Designing a minibinder against a DUF4265 domain-containing protein from Comamonadaceae

Target sequence: MTTFVRLSELLDAFEWVSAVGPFENNAYVSRETGKIWLVSDLDDSGDEPPADVDDDSLYLAVPSKNELDLGRSLALEFTEEHVPARSVEVRGFFGRPGAYGKFKSLLDAIGMLDTWHAYESNGIEQALRAWADQNGIQFTAEPP

Starting binder sequence: SKPFSQDSAQKVADIYKEVFGKKNKDAKELIEKHAEEVKPLKSSRAKQLSLFRLIRDNGLEDEF

Here is the predicted structure of the unmutated complex.
């Protein structure tokens, strides 16, 4: 079965499920229609999700940043590729609270923060395209 | 009683302050300073995204 989705909608869903916060946020792609349902503990959107939205045979759960290894691993890959002289220091950030804050502050101080944002955006898109391919999702044209 | 959606939108910033403020005083102050900007947002989804982006943009996403 092939499911058709807009990449922009999947990226929005990915941001939703990856949001750090006090709520449990999930997103589900209908295998039949490609419609994406956003769900959380505290949802007041007015669009009630299907009662069976957690049925794996009918819906695909959108993976989070952590499920796709787009946190620590991506930051370390970026550092090895773009700022290898700082790799030991960056590895030292991770495993403690505040690692991303330290990482972003370091990159900002050396003028690499914008480069990191582009690298991260590209890494997210590549990972979501790989996940989509593995799950029978093809992308449709974006509206203007 | 009020519809859940209106009450939940109003409560989101308070929940963020309670949870993040217990863990990080700077995050609490940041959320409090930003609270007036999220007040007009009428849905819990919009308010959650605004507060998440605030936390992320200030490098606080892995404090929790």

All structures and binding effects described here are predicted by computation, and none has been measured.

The starting binder has no reliable pose, so its contacts are unknown. Do S5N, L41K and R45Q together help or hurt?

Prediction: They help greatly, and this mutant becomes the parent. Binder Gln45, in helix 3, rests against target Trp16, Leu38, Ser45 and Gly46, hydrogen bonding to the Leu38 and Ser45 backbones. The other new residues make no lasting contact, so R45Q is the likeliest contributor, though it is not isolated.

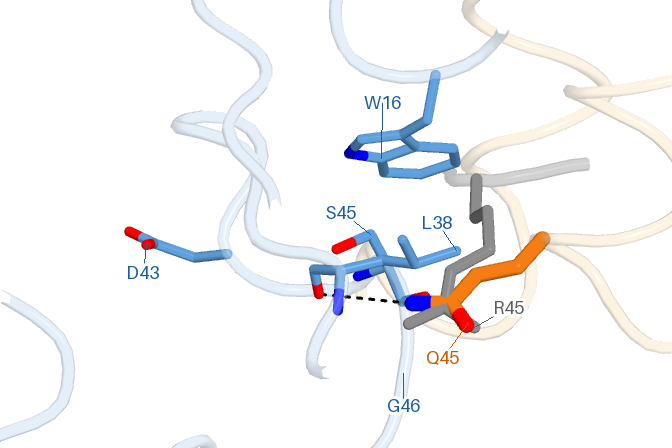
R45Q, with the old side chain gray, the new orange, and target residues including Trp16, Leu38 and Ser45 blue. In every panel, a dashed line is a polar contact in that particular model; a bond that most other predictions lack is treated as absent in the text.

Consider Q45H and F52Y, the second replacing a ring that lies against target Trp16, Ala19 and Phe23. Do they raise, lower or preserve binding?

Prediction: They lower it sharply, and the parent stays. No reliable pose emerges, so contacts cannot explain the loss.

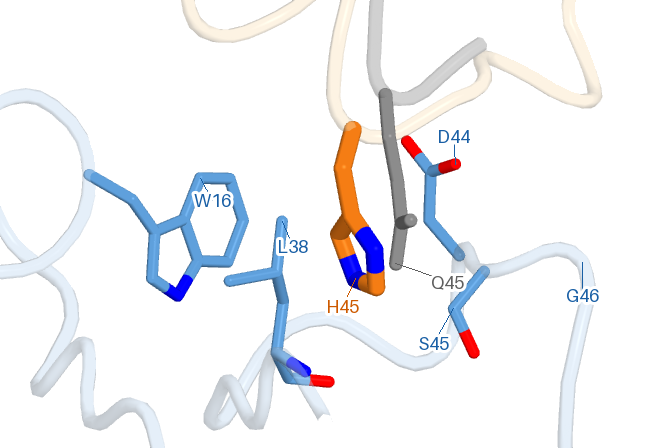
Q45H beside target Trp16, Leu38 and Ser45.

Suppose V12T and Q48L are introduced, where binder Val12 touches target Phe23 and binder Gln48 touches target Trp16. What happens to binding?

Prediction: It likely improves, making this the new parent. Binder Leu48 meets both target Trp16 and Leu42, while binder Thr12 only grazes target Phe23 and Leu42. Leucine plausibly suits this nonpolar patch better than an amide does.

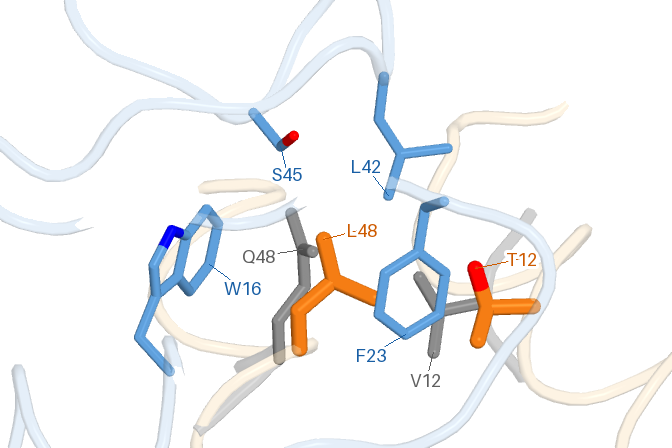
Q48L and V12T near target Trp16, Phe23 and Leu42.

Binder Ser44 hydrogen bonds to target Asp44, binder Asp57 to target Lys104 and His117, and binder Asp62 to the backbone of target Ala99 and Tyr100. Is combining S44F, D57E and D62Y neutral?

Prediction: No, it is detrimental. Binder Phe44 and Tyr62 find no stable partner, and binder Glu57 scarcely reaches the target. The lost hydrogen bonds may account for the decline.

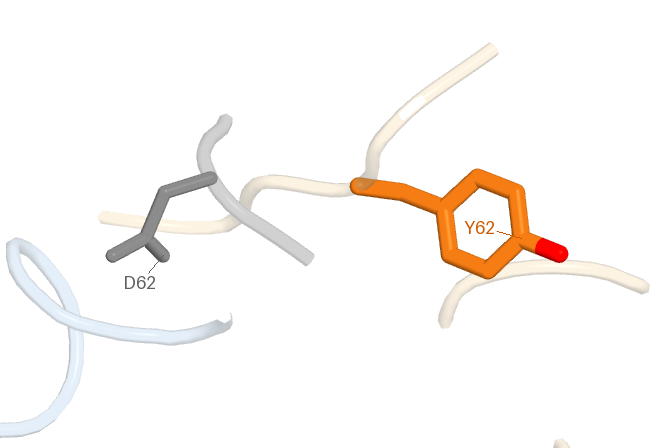
D62Y, with the old binder laid onto the new pose and no target residue close enough to draw.

Binder Arg56 forms salt bridges with target Glu15 and Glu120, binder Asp7 brushes target Asp44, and binder Glu63 touches target Gly98. How should D7Y, R56H and E63M fare against the parent?

Prediction: Binding is likely much impaired. Binder His56 hydrogen bonds to target Glu120 but forms neither salt bridge, and the other new residues make only glancing contact. Weaker charge pairing may contribute, though its share is uncertain.

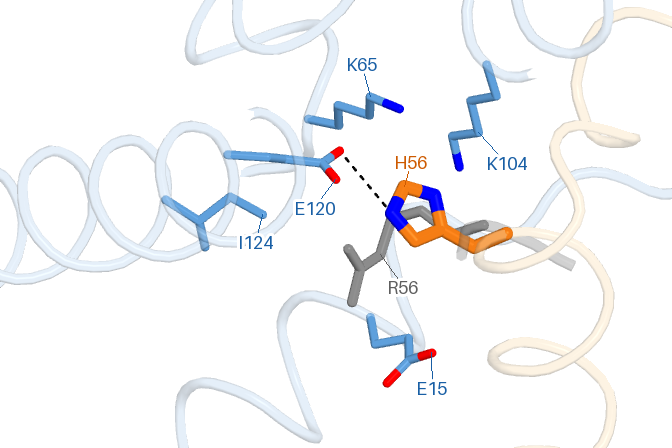
R56H among target Glu15, Lys104 and Glu120.

Binder Phe52 sits against target Trp16, Ala19 and Phe23, while binder Arg53 and Glu61 pair with target Asp12 and Lys65, respectively. Do F52V, R53Y and E61Q help or hurt?

Prediction: They hurt badly. The pose shifts, both salt bridges disappear, and binder Val52 misses target Phe23. A smaller hydrophobe and two missing charges probably fit this surface less well.

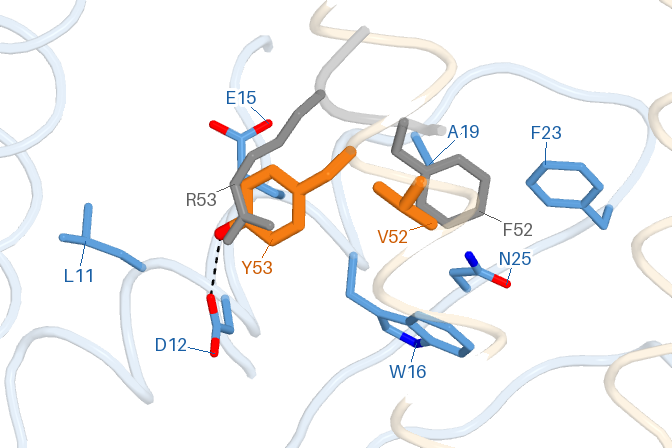
F52V and R53Y near target Asp12, Trp16 and Phe23.

Consider S8H, R53N and R56L, which replace a serine hydrogen bonded to target Asp44 and both salt-bridging arginines. Is binding raised, lowered or preserved?

Prediction: It is greatly lowered. There is no dependable pose to inspect, but losing two positive charges opposite an acidic patch is a plausible cause.

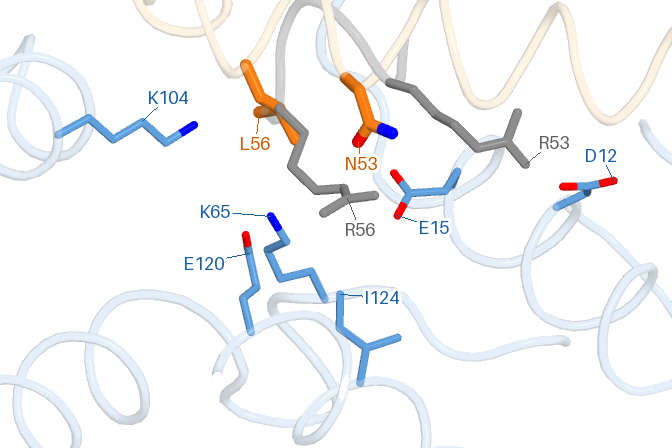
R56L and R53N with target Asp12, Glu15 and Glu120.

Suppose S8Y, S44H and E61M are made, replacing two serines bonded to target Asp44 and the partner of target Lys65. What happens to binding?

Prediction: It probably weakens a great deal. Binder Tyr8 has no stable contact, binder His44 bonds to target Asp43 instead, and binder Met61 touches target Val20 without a salt bridge. Losing polar anchors at both ends of the interface may be responsible.

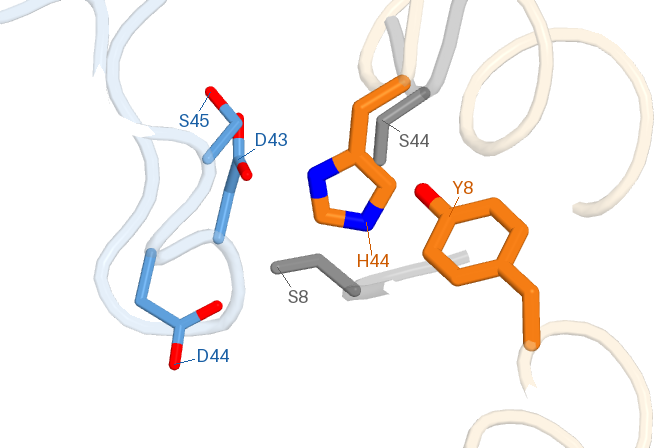
S8Y and S44H near target Asp43, Asp44 and Ser45, with the old binder laid onto the new pose.

Binder Gly59 shares a backbone hydrogen bond with target Gly101, and binder Ser44 and Arg56 engage the target's acids. Is the mutant with S44Q, R56H and G59Q neutral?

Prediction: Yes, roughly, and the parent is retained. Binder Gln44 lies against target Asp44 and Ser45, binder His56 hydrogen bonds to target Glu15 and Glu120, and binder Gln59 reaches target Lys104 and His117. These contacts may offset the lost salt bridges, so R56H is not always costly.

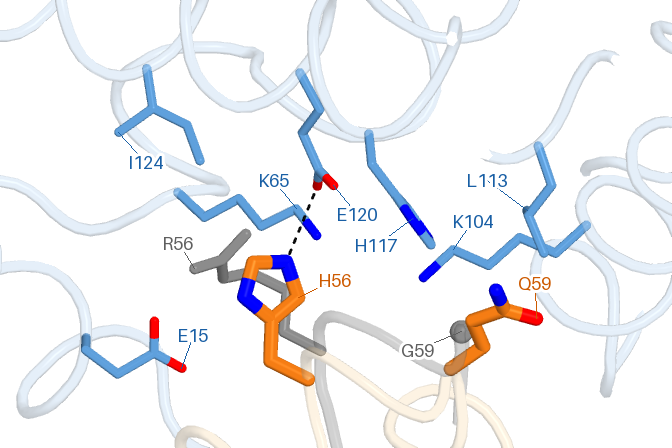
R56H and G59Q with target Glu15, Lys104, His117 and Glu120.

Binder Gln45 bonds to target Ser45 and Asp47, binder Leu49 touches target Asp12 and Trp16, and binder Glu61 pairs with target Lys65. What outcome is expected from Q45L, L49F and E61F?

Prediction: Binding likely falls far below the parent's. The pose shifts, and binder Leu45 merely skims target Leu38. Both new rings find contacts, but these apparently cannot replace the hydrogen bonds and salt bridge.

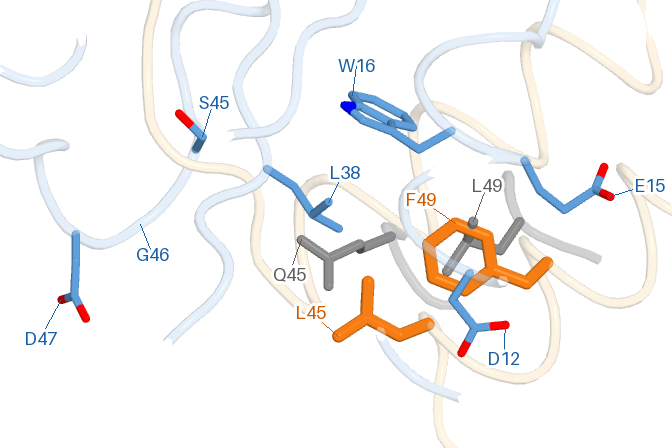
L49F and Q45L near target Asp12, Trp16 and Leu38.

Binder Leu49 and Arg53 both meet target Asp12, while binder Phe64 covers target Val20, Gly21 and Pro22. Do L49F, R53K and F64M help or hurt?

Prediction: They hurt severely. Binder Phe49 keeps leucine's partners, but binder Lys53 has no lasting contact and binder Met64 loses target Pro22. Positive charge alone may be insufficient at position 53, where arginine offers more reach and more hydrogen bond donors.

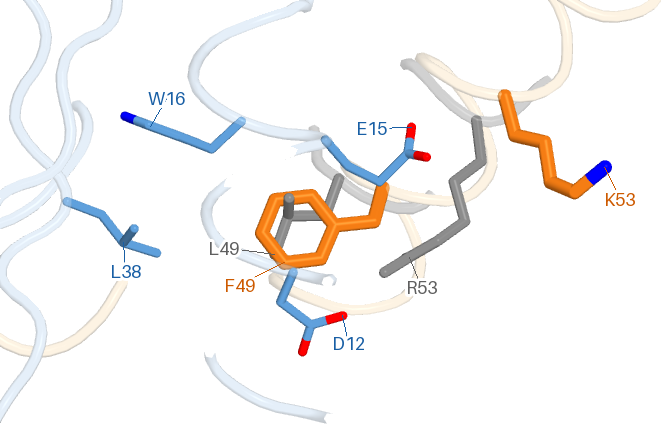
L49F and R53K beside target Asp12, Glu15 and Trp16.

Consider N58Q, E61I and D62S, where binder Asn58 grazes target Lys104 and both acids contact target Tyr100. Do they raise, lower or preserve binding?

Prediction: They lower it steeply. The binder adopts a different pose, with its Ile61 on target Gly21 and its Ser62 bonded backbone to backbone with target Val20. The acids probably help position the binder's tail.

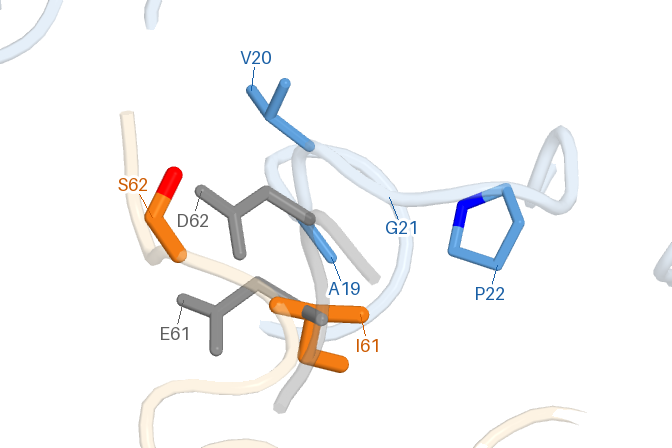
D62S and E61I near target Val20 and Gly21, with the old binder laid onto the new pose.

Suppose the binder carries F20L, F52V and E61K, replacing light contact with target Val20, aromatic packing, and the salt bridge to target Lys65. What becomes of binding?

Prediction: It probably weakens greatly. In a shifted pose, binder Leu20 has no stable contact, binder Val52 loses target Trp16 and Phe23, and binder Lys61 pairs with target Glu15. The missing ring and reversed charge are both plausible causes.

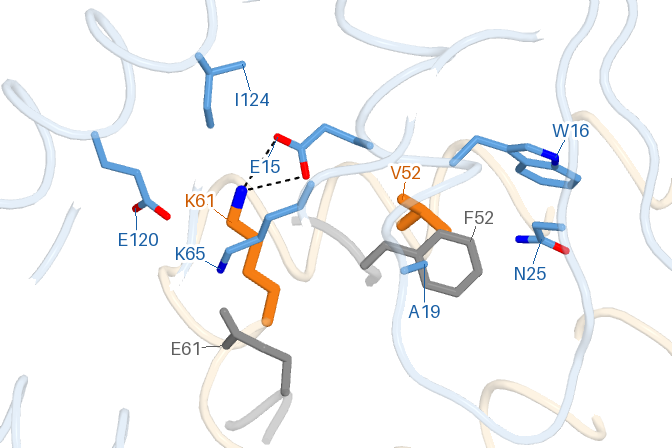
F52V and E61K with target Glu15, Trp16 and Lys65.

Binder Gln45 and Leu49 both lean on target Trp16, while binder Asn58 hardly meets the target. Are Q45F, L49H and N58W neutral together?

Prediction: No, they are highly detrimental. Binder Phe45 keeps only target Leu38, binder His49 keeps only target Asp12, and binder Trp58 finds no partner. Reduced packing on target Trp16 and lost hydrogen bonds likely matter.

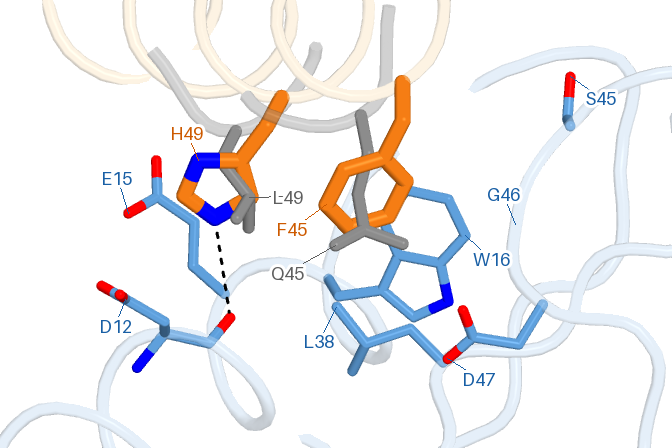
Q45F and L49H around target Asp12, Trp16 and Leu38.

Binder Asp7, Ser44 and Gln45 all meet the target loop containing Asp44 and Ser45. How should D7E, S44F and Q45H compare with the parent?

Prediction: Binding is likely far weaker. Binder Glu7 makes no lasting contact, while binder Phe44 and His45 reach target Asp43. The hydrogen bonds from binder Ser8 and position 44 to target Asp44 vanish, suggesting that the rings disturb the fit against this loop.

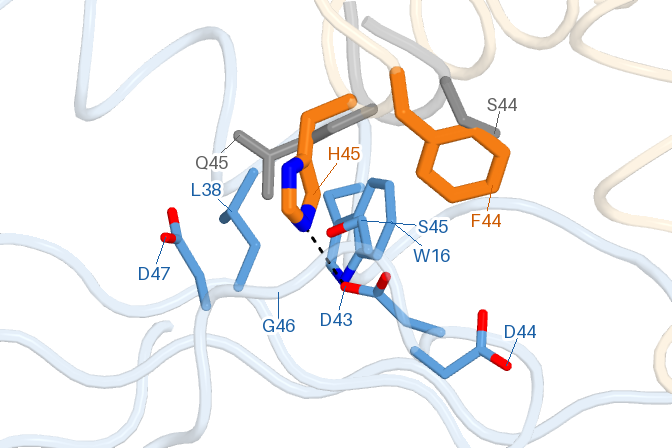
Q45H and S44F beside target Trp16, Asp43, Asp44 and Ser45.

Binder Ser8 bonds to target Asp44, binder Tyr16 to the backbone of target Val20, and binder Arg56 to two target glutamates. Do S8L, Y16F and R56H help or hurt?

Prediction: They hurt greatly. Binder Leu8 retains only target Leu42, binder Phe16 moves to target Pro22 and Phe23, and binder His56 hydrogen bonds to target Lys65 and Glu120. Removing two bonding hydroxyls along with the salt bridges may explain the drop.

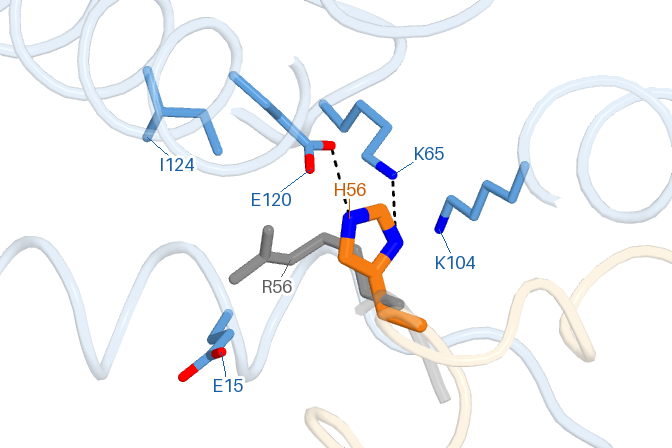
R56H near target Lys65, Lys104 and Glu120.

Consider P40S, S44L and I55V. Of these binder residues, only Ser44 has steady contacts, with target Asp44 and Ser45. Is binding raised, lowered or preserved?

Prediction: It is raised, and the edits are kept. Binder Leu44 nestles against the same two residues without serine's hydrogen bond, binder Val55 brushes target Val20, and binder Ser40 has no stable contact. These small changes do not clearly explain the gain.

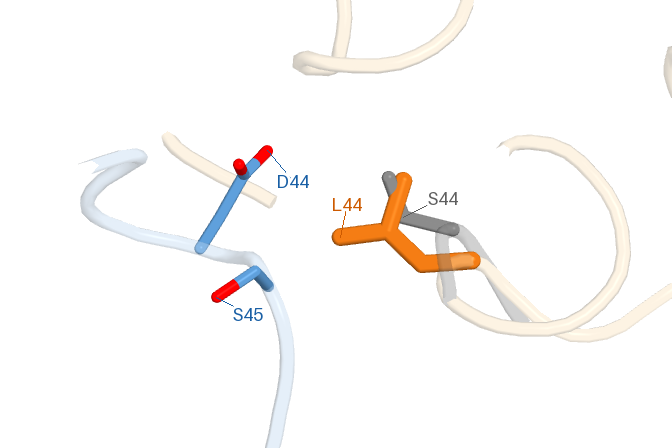
S44L against target Asp44 and Ser45.

This last mutant is the best design overall, predicted to bind far better than the start. It carries S5N, V12T, P40S, L41K, S44L, R45Q, Q48L and I55V.

Final sequence: SKPFNQDSAQKTADIYKEVFGKKNKDAKELIEKHAEEVKSKKSLQAKLLSLFRLVRDNGLEDEF

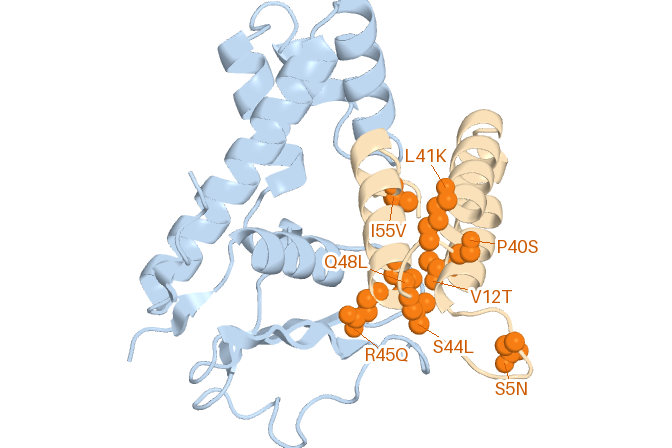
The final complex, with the target pale blue, the binder pale orange, and side chains that differ from the start as orange spheres.

The predictions favor a nonpolar cluster of binder Leu48, Leu49 and Phe52 around target Trp16, edged by binder Gln45, which both packs and bonds to the target backbone. Binder Arg53 and Arg56 complement target Asp12, Glu15 and Glu120, although histidine at 56 is tolerated in one combination. Binder Ser8 and Tyr16 supply hydrogen bonds from helix 1. In the tail, binder Glu61 pairs with target Lys65, binder Asp62 bonds to the backbone of target Gly98 and Ala99, and binder Phe64 covers target Val20 through Pro22.

At binder position 44, the predictions accept leucine or glutamine, while mutants with rings there fare worse. They also disfavor mutants that enlarge binder Ser8, replace Gln45, Leu49 or Arg53, shrink Phe52, or remove the acids at 61 and 62. Because every mutant combines edits, each single-position preference remains an inference.